Nanobody edits against a Sphingomonadaceae flavin reductase like domain-containing protein

The site on this flavin reductase like domain-containing protein posed a problem of mixed chemistry. A helix carrying both charged side chains and small alanines lay beside strands where hydrophobic and charged residues were interspersed, so a binder had to accommodate greasy surface, exposed backbone and charges of both signs. All structures and binding effects here were computed, and none of the binders was made or assayed.

Target sequence: MPTAASSCVDTTHAQAFRAAMATLGGTVNVITTDGPSGRHGMTATAVCAVSDDPASLLICVNRSARLHEVLAANGVFCVNILAAGQDAISQAFSDRSLSMDERFGSVGPLIELEPGVPALADAQAALACRVTMVIEAGTHSVFIGHVTRIHQGSGHGALVYYGRRYHHLMPV

Starting nanobody: DVQLQASGGGSVQAGGSLRLSCVASQNISNAVTVGWYRQVPGSQRERVALIVKSLTYYAGSVEGRFTISRDNAKNSIYLQMNNLKPEDSAVYYCRALGINDYWGQGTQVTVSS

Computed backbone of the complex, before any changes:
Amino acid sequence: MPTAASSCVDTTHAQAFRAAMATLGGTVNVITTDGPSGRHGMTATAVCAVSDDPASLLICVNRSARLHEVLAANGVFCVNILAAGQDAISQAFSDRSLSMDERFGSVGPLIELEPGVPALADAQAALACRVTMVIEAGTHSVFIGHVTRIHQGSGHGALVYYGRRYHHLMPV
Amino acid sequence: DVQLQASGGGSVQAGGSLRLSCVASQNISNAVTVGWYRQVPGSQRERVALIVKSLTYYAGSVEGRFTISRDNAKNSIYLQMNNLKPEDSAVYYCRALGINDYWGQGTQVTVSS
């Protein structure tokens, strides 16, 4: 019986879902890419290993985000697993008021792991990926990426987002 | 190896229409992204229109005037261009991107005032 997908009903359930998901702590990553659609980057926690042979992962990207088009057209990306102490980098790549030049100007050294794959040299690790599949799932698409190169970075400790705050997990 | 053959270009007066076609030599239904780019001599190719799964993207300068479509049964990508302007004059290239990145050879569009 729902007509025109009433926004009030959808908004209430979506709010409850987001509230529940906010209690799921997540490691913090920055997705970076370059290529025919230009250089882009965005903070993400929706990253998951898929397979170890072939080495594969997924990321989930809002279909309305600029990154969605840029990823699909570039066909390559990097998952930069942030280190403890890289809070400011995460904040920059989630701040919609900053241009891409401003975001990338804040990150310290960049390296090019593969053509079109800028990576944060000081992250814990950077995984260069080629997009092999895109799966539409409601408001988001799941991008499956085959990992083509791995850089073990200089950063230590994990950066975690939970309770609307950053947390640092340090090795003992 | 996949070859893309673009056709349908030509000369038209401003305000006119053209329909570009791009036929692939092999099945491209699994391509993540298909689309059209254009290039004026001395400039970089620019994105005109893309299909990514169920989403379409257009350059701001062509939105509302151009429509991209694909026909997987015919291994074809189309660009319907309406209300053409002189600034739309360029070589138009089709593209299919999956594991590999394939480009057509181009078809010239010339719009006279």

Numbering ran sequentially along each chain, without an antibody scheme. Each round edited the parent, meaning the best design up to that point.

Round 1 combined K53→Q and L55→N in the nanobody's CDR2, and the variant was predicted to bind far worse. In the parent, K53 lay against target V134 and E136, and L55 against target R63. The variant could not be placed reliably. Losing a positive charge near E136 or a hydrophobic neighbour for the stem of R63 may have mattered, but the edits were not separated.

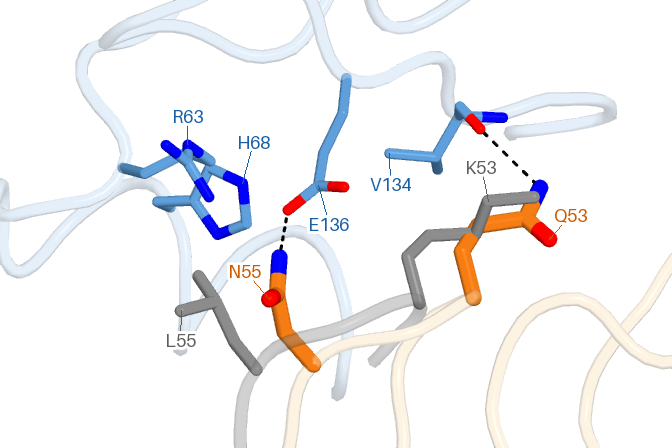
K53→Q and L55→N near target R63, H68, V134 and E136, with old side chains in gray, new ones in orange and target residues in blue. Here and below, any dashes link polar atoms that lie close in one sampled model; the discussion ignores those that don't recur across predictions.

In round 2, the CDR1 edit T33→S was predicted to improve binding. Serine kept threonine's hydrogen bond to the backbone of target A72 and also settled against that residue, although binder V32 lost contact with target V134. Removing the methyl group probably allowed a closer fit to the helix. S33 was carried forward.

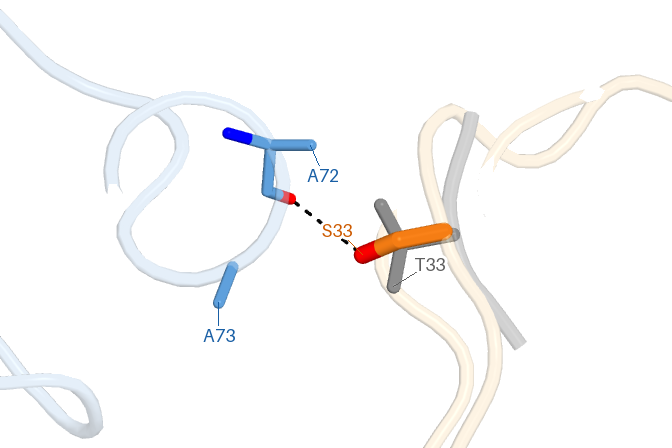
T33→S beside target A72 and A73.

Round 3 tried S33→N, which was predicted to bind far worse. No dependable pose emerged. Asparagine can form hydrogen bonds, but its bulkier amide may not have fitted where serine met target A72.

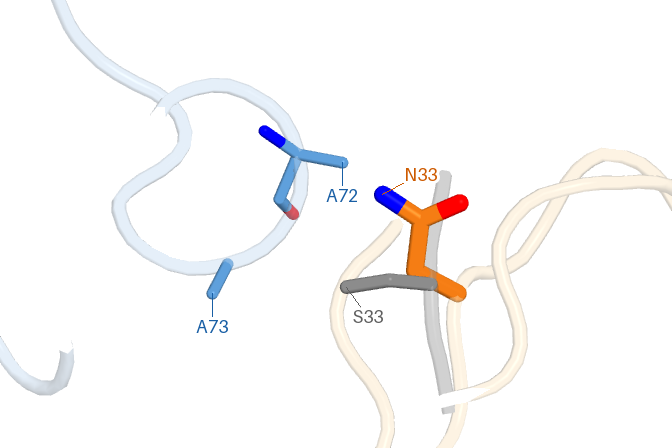
S33→N overlaid on the parent's pose, with target A72 and A73.

The CDR3 edit I99→L, in round 4, left predicted binding about the same. Isoleucine had only grazed target R130, whereas leucine rested against target T132. The two isomers seemed to offer similarly useful contacts, and the parent kept I99.

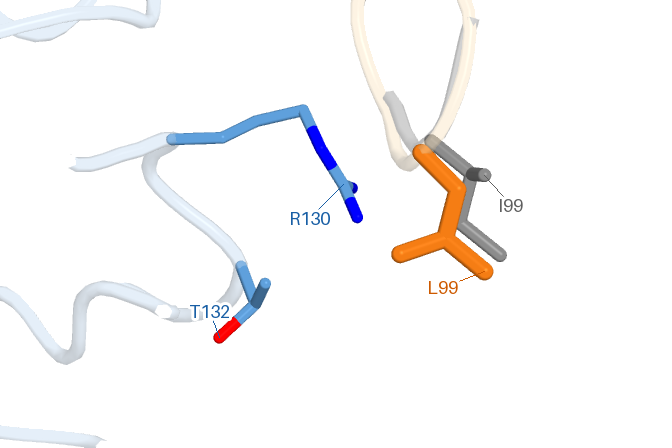
I99→L with target R130 and T132.

With S33→Y in round 5, the nanobody was predicted to bind far worse. Its position on the target became uncertain. Tyrosine retained a hydroxyl, but at the end of a large ring that probably had no room beside target A72.

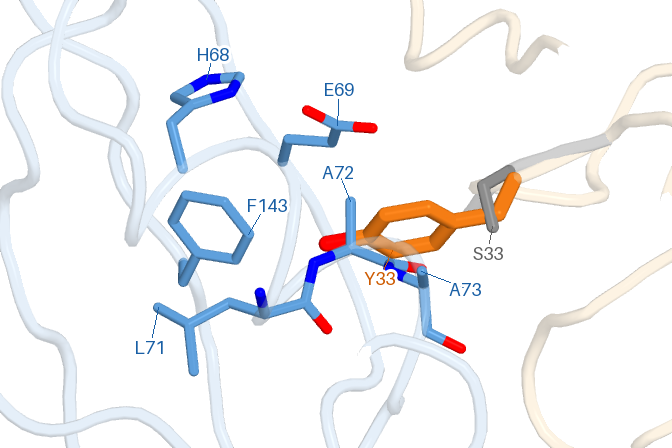
S33→Y overlaid on the parent's pose, among target H68, E69, A72, A73 and F143.

Round 6 paired K53→H with L55→I, and this design was predicted to bind far worse. Histidine still lay against target V134 and E136 and added a hydrogen bond to the V134 backbone, while isoleucine still met target R63. These contacts did not explain the decline. The loss of lysine's charge or the different branching of isoleucine could have contributed.

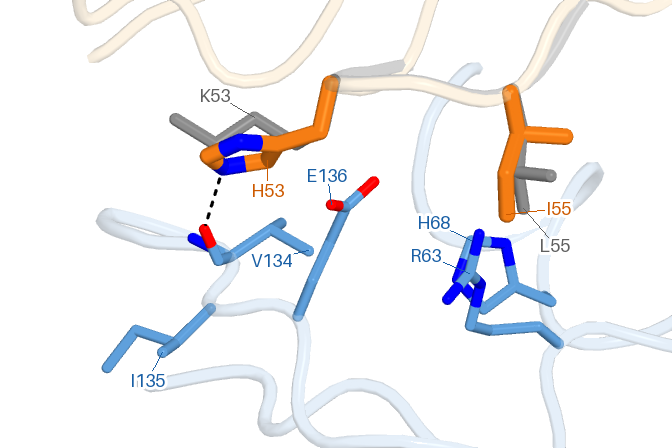
K53→H and L55→I with target R63, H68, V134 and E136.

In round 7, S54→R in CDR2 was predicted to weaken binding. Serine had hydrogen-bonded to target R63 and E136, with its backbone also bonding to E136. Arginine replaced this network with a salt bridge to E136. That was apparently a poor trade, perhaps also because it brought a positive charge near R63.

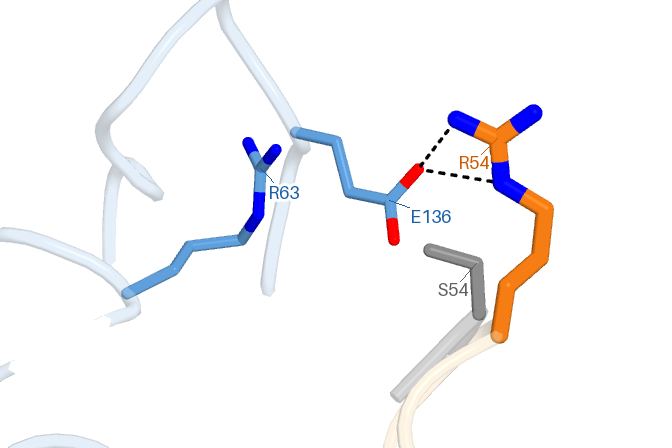
S54→R with target R63 and E136.

Round 8 made the edit S54→G, giving a variant predicted to bind worse. Glycine only brushed target E136, and even the backbone hydrogen bond disappeared. Together with the arginine result, this suggested that serine's short reach and its hydroxyl, able to both donate and accept, suited the oppositely charged pair.

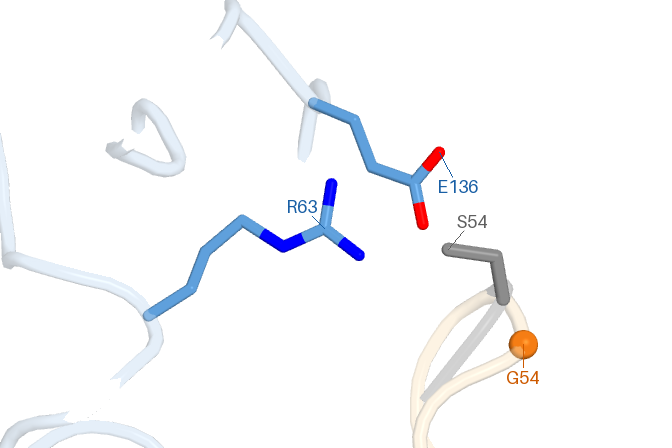
S54→G with target R63 and E136.

For round 9, R95→I in CDR3 was predicted to make binding worse. Arginine had donated a hydrogen bond to the backbone of target A73, while isoleucine held no lasting contact. Binder V32 and I99 gained contact with target T132, and binder G98 gained a backbone bond to target R130, but binder S54 lost its bond to target R63. The gains along the strand seemingly did not repay the lost polar links.

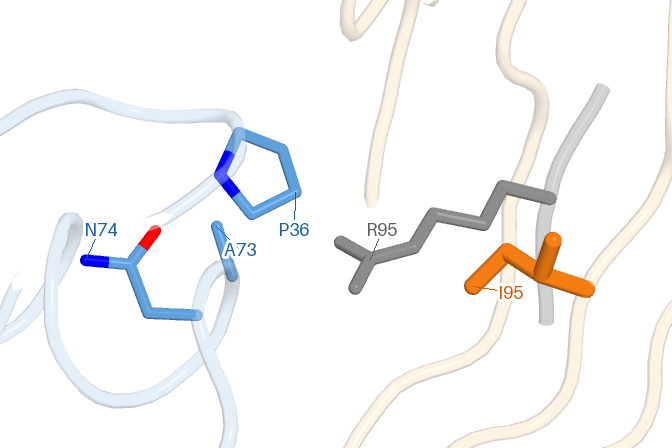
R95→I with target P36, A73 and N74.

Round 10 brought together L50→M in CDR2 and L97→V in CDR3, and the result was predicted to bind better. Both leucines had rested against target A73. Methionine spread across target E69, A72 and A73, while valine made only light contact with target A72, A73 and G75. Framework R47 also gained a hydrogen bond to target S37. A flexible chain and a shorter neighbour may have fitted the helix more easily, though neither edit could be credited alone. Both entered the parent.

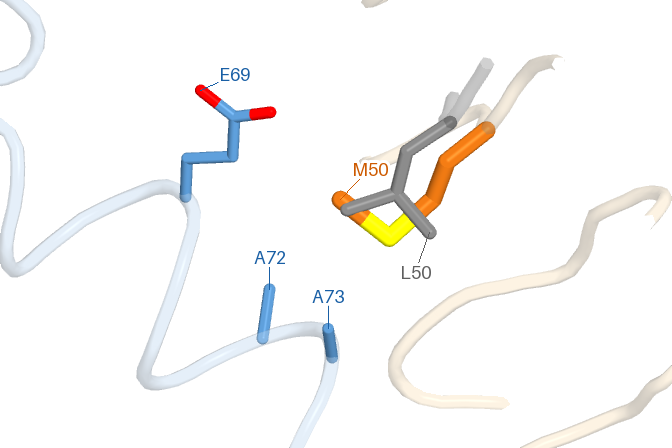
L50→M with target E69, A72 and A73.

S33→D, in round 11, was predicted to bind far worse. The modelling found no convincing complex. Aspartate is larger than serine and normally cannot donate a side-chain hydrogen bond, so it was probably a poor partner for the backbone of target A72.

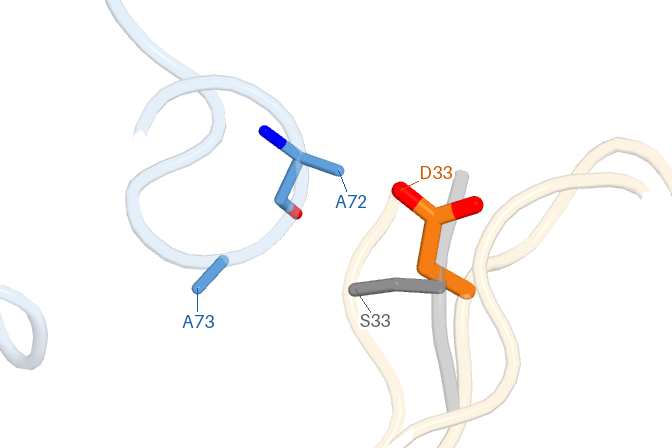
S33→D overlaid on the parent's pose, with target A72 and A73.

In round 12, M50→N yielded a design predicted to bind better. Asparagine only skimmed target E69, A72 and A73, where methionine had made fuller contact, so its own contacts did not account for the gain. Elsewhere, binder Y37 gained a hydrogen bond to the target A73 backbone, binder R47 formed a backbone-to-backbone bond with target P36, and binder V32 reached target M133. Binder S33 lost its bond to target A72. The shorter side chain may have let the nanobody reseat, and N50 was kept.

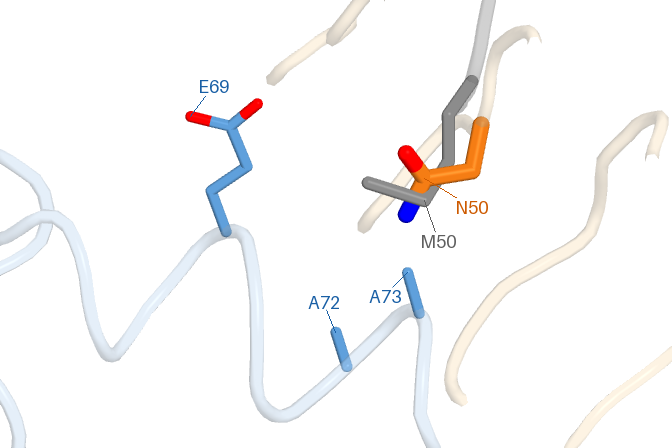
M50→N with target E69, A72 and A73.

Round 13 joined K53→A and Y57→K in CDR2, and the pair was predicted to make binding far worse. No trustworthy pose remained. Alanine removed the long chain beside target V134 and E136, while lysine replaced a tyrosine that had hydrogen-bonded to target H68 and leaned on target E69. Either loss could have been responsible.

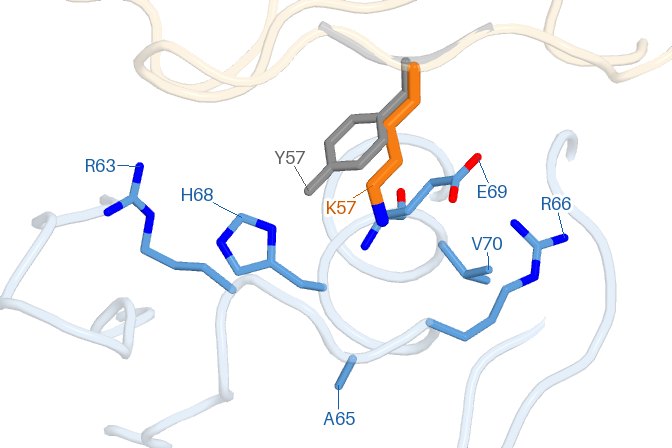
Y57→K overlaid on the parent's pose, near target R63, R66, H68 and E69.

The round 14 variant, with V32→K in CDR1 and G98→I in CDR3, was predicted to bind far worse. It had no well-defined placement. In the parent, V32 nestled along the target strand from V131 to V134, and the G98 backbone bonded to target R130. Lysine may have buried a charge, or isoleucine may have distorted a loop that needed glycine's flexibility.

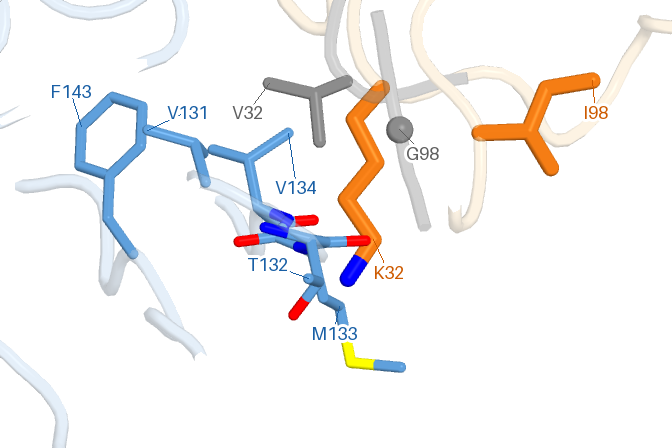
V32→K and G98→I overlaid on the parent's pose, with target V131 to V134 and F143.

In round 15, R95→K was predicted to bind far worse. Arginine by then bonded to the backbones of both target A73 and N74, and lysine kept only the A73 bond. Binder S33 lost contact with target A72, although binder D101 gained a salt bridge to target R130. Charge alone appeared insufficient here, probably because arginine's broad guanidinium group could span neighbouring backbone oxygens.

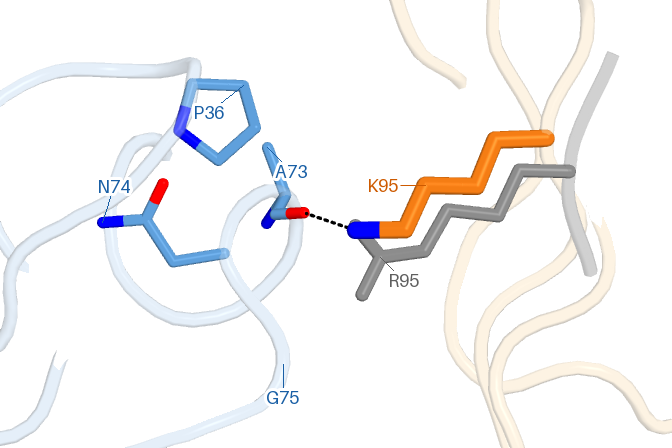
R95→K with target P36, A73, N74 and G75.

Round 16 introduced L55→W, and predicted binding became far worse. The variant could not be docked with confidence. Tryptophan can stack with arginine, but it may have been too bulky for the place leucine occupied against target R63.

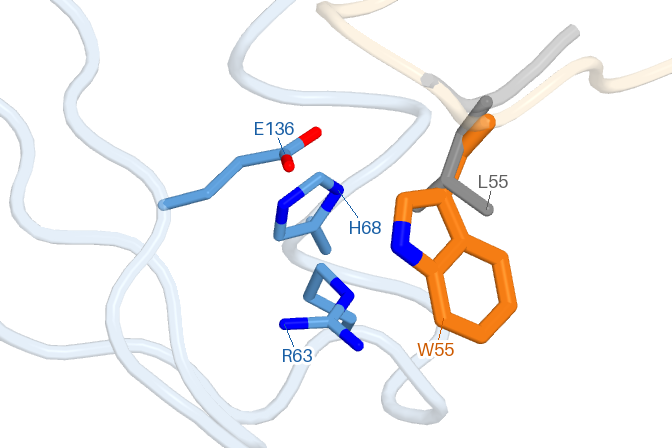
L55→W with target R63, H68 and E136.

The best design overall came from round 12 and differed from the start by T33→S, L50→N and L97→V. It was predicted to bind far better than the starting nanobody, with a confidently modelled interface.

Final nanobody: DVQLQASGGGSVQAGGSLRLSCVASQNISNAVSVGWYRQVPGSQRERVANIVKSLTYYAGSVEGRFTISRDNAKNSIYLQMNNLKPEDSAVYYCRAVGINDYWGQGTQVTVSS

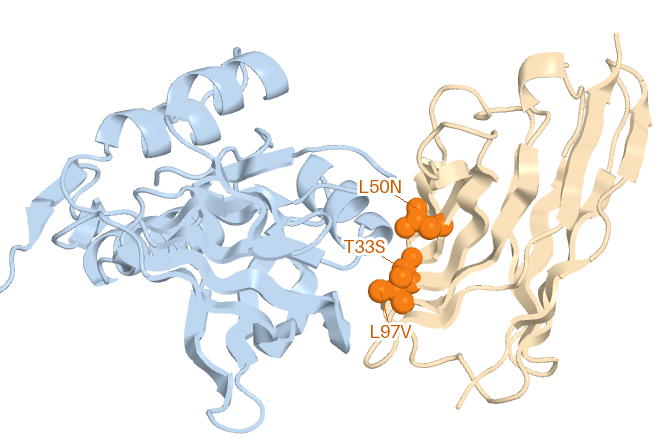
The final complex, with the target in pale blue, the nanobody in pale orange and side chains changed from the start as orange spheres.

Against this target, the predictions favored compact side chains facing the helix around A72 and A73. Binder position 33 did best with serine, even though its hydrogen bond was absent from the final model, and asparagine, aspartate and tyrosine were choices to avoid. Asparagine was preferred at 50, while valine at 97 was supported only as part of a pair. Backbone hydrogen bonds to target A73 came from binder Y37 and R95, with R95 also reaching N74, and neither lysine nor isoleucine could stand in for that arginine. Framework R47 met target P36 and formed a salt bridge with E69.

In CDR2, the predictions favored serine at 54 to link target R63 and E136, and leucine over tryptophan at 55. Binder V52 supplied hydrophobic contact with target H68, A72 and V134 but was never varied. Keeping K53 near E136, Y57 at H68, and V32 and G98 along the strand was also favored, although these were changed only in paired edits. Position 99 tolerated either isoleucine or leucine. Overall, the modelled site favored a close fit and well-placed hydrogen bonds, and a new salt bridge did not make up for losing them.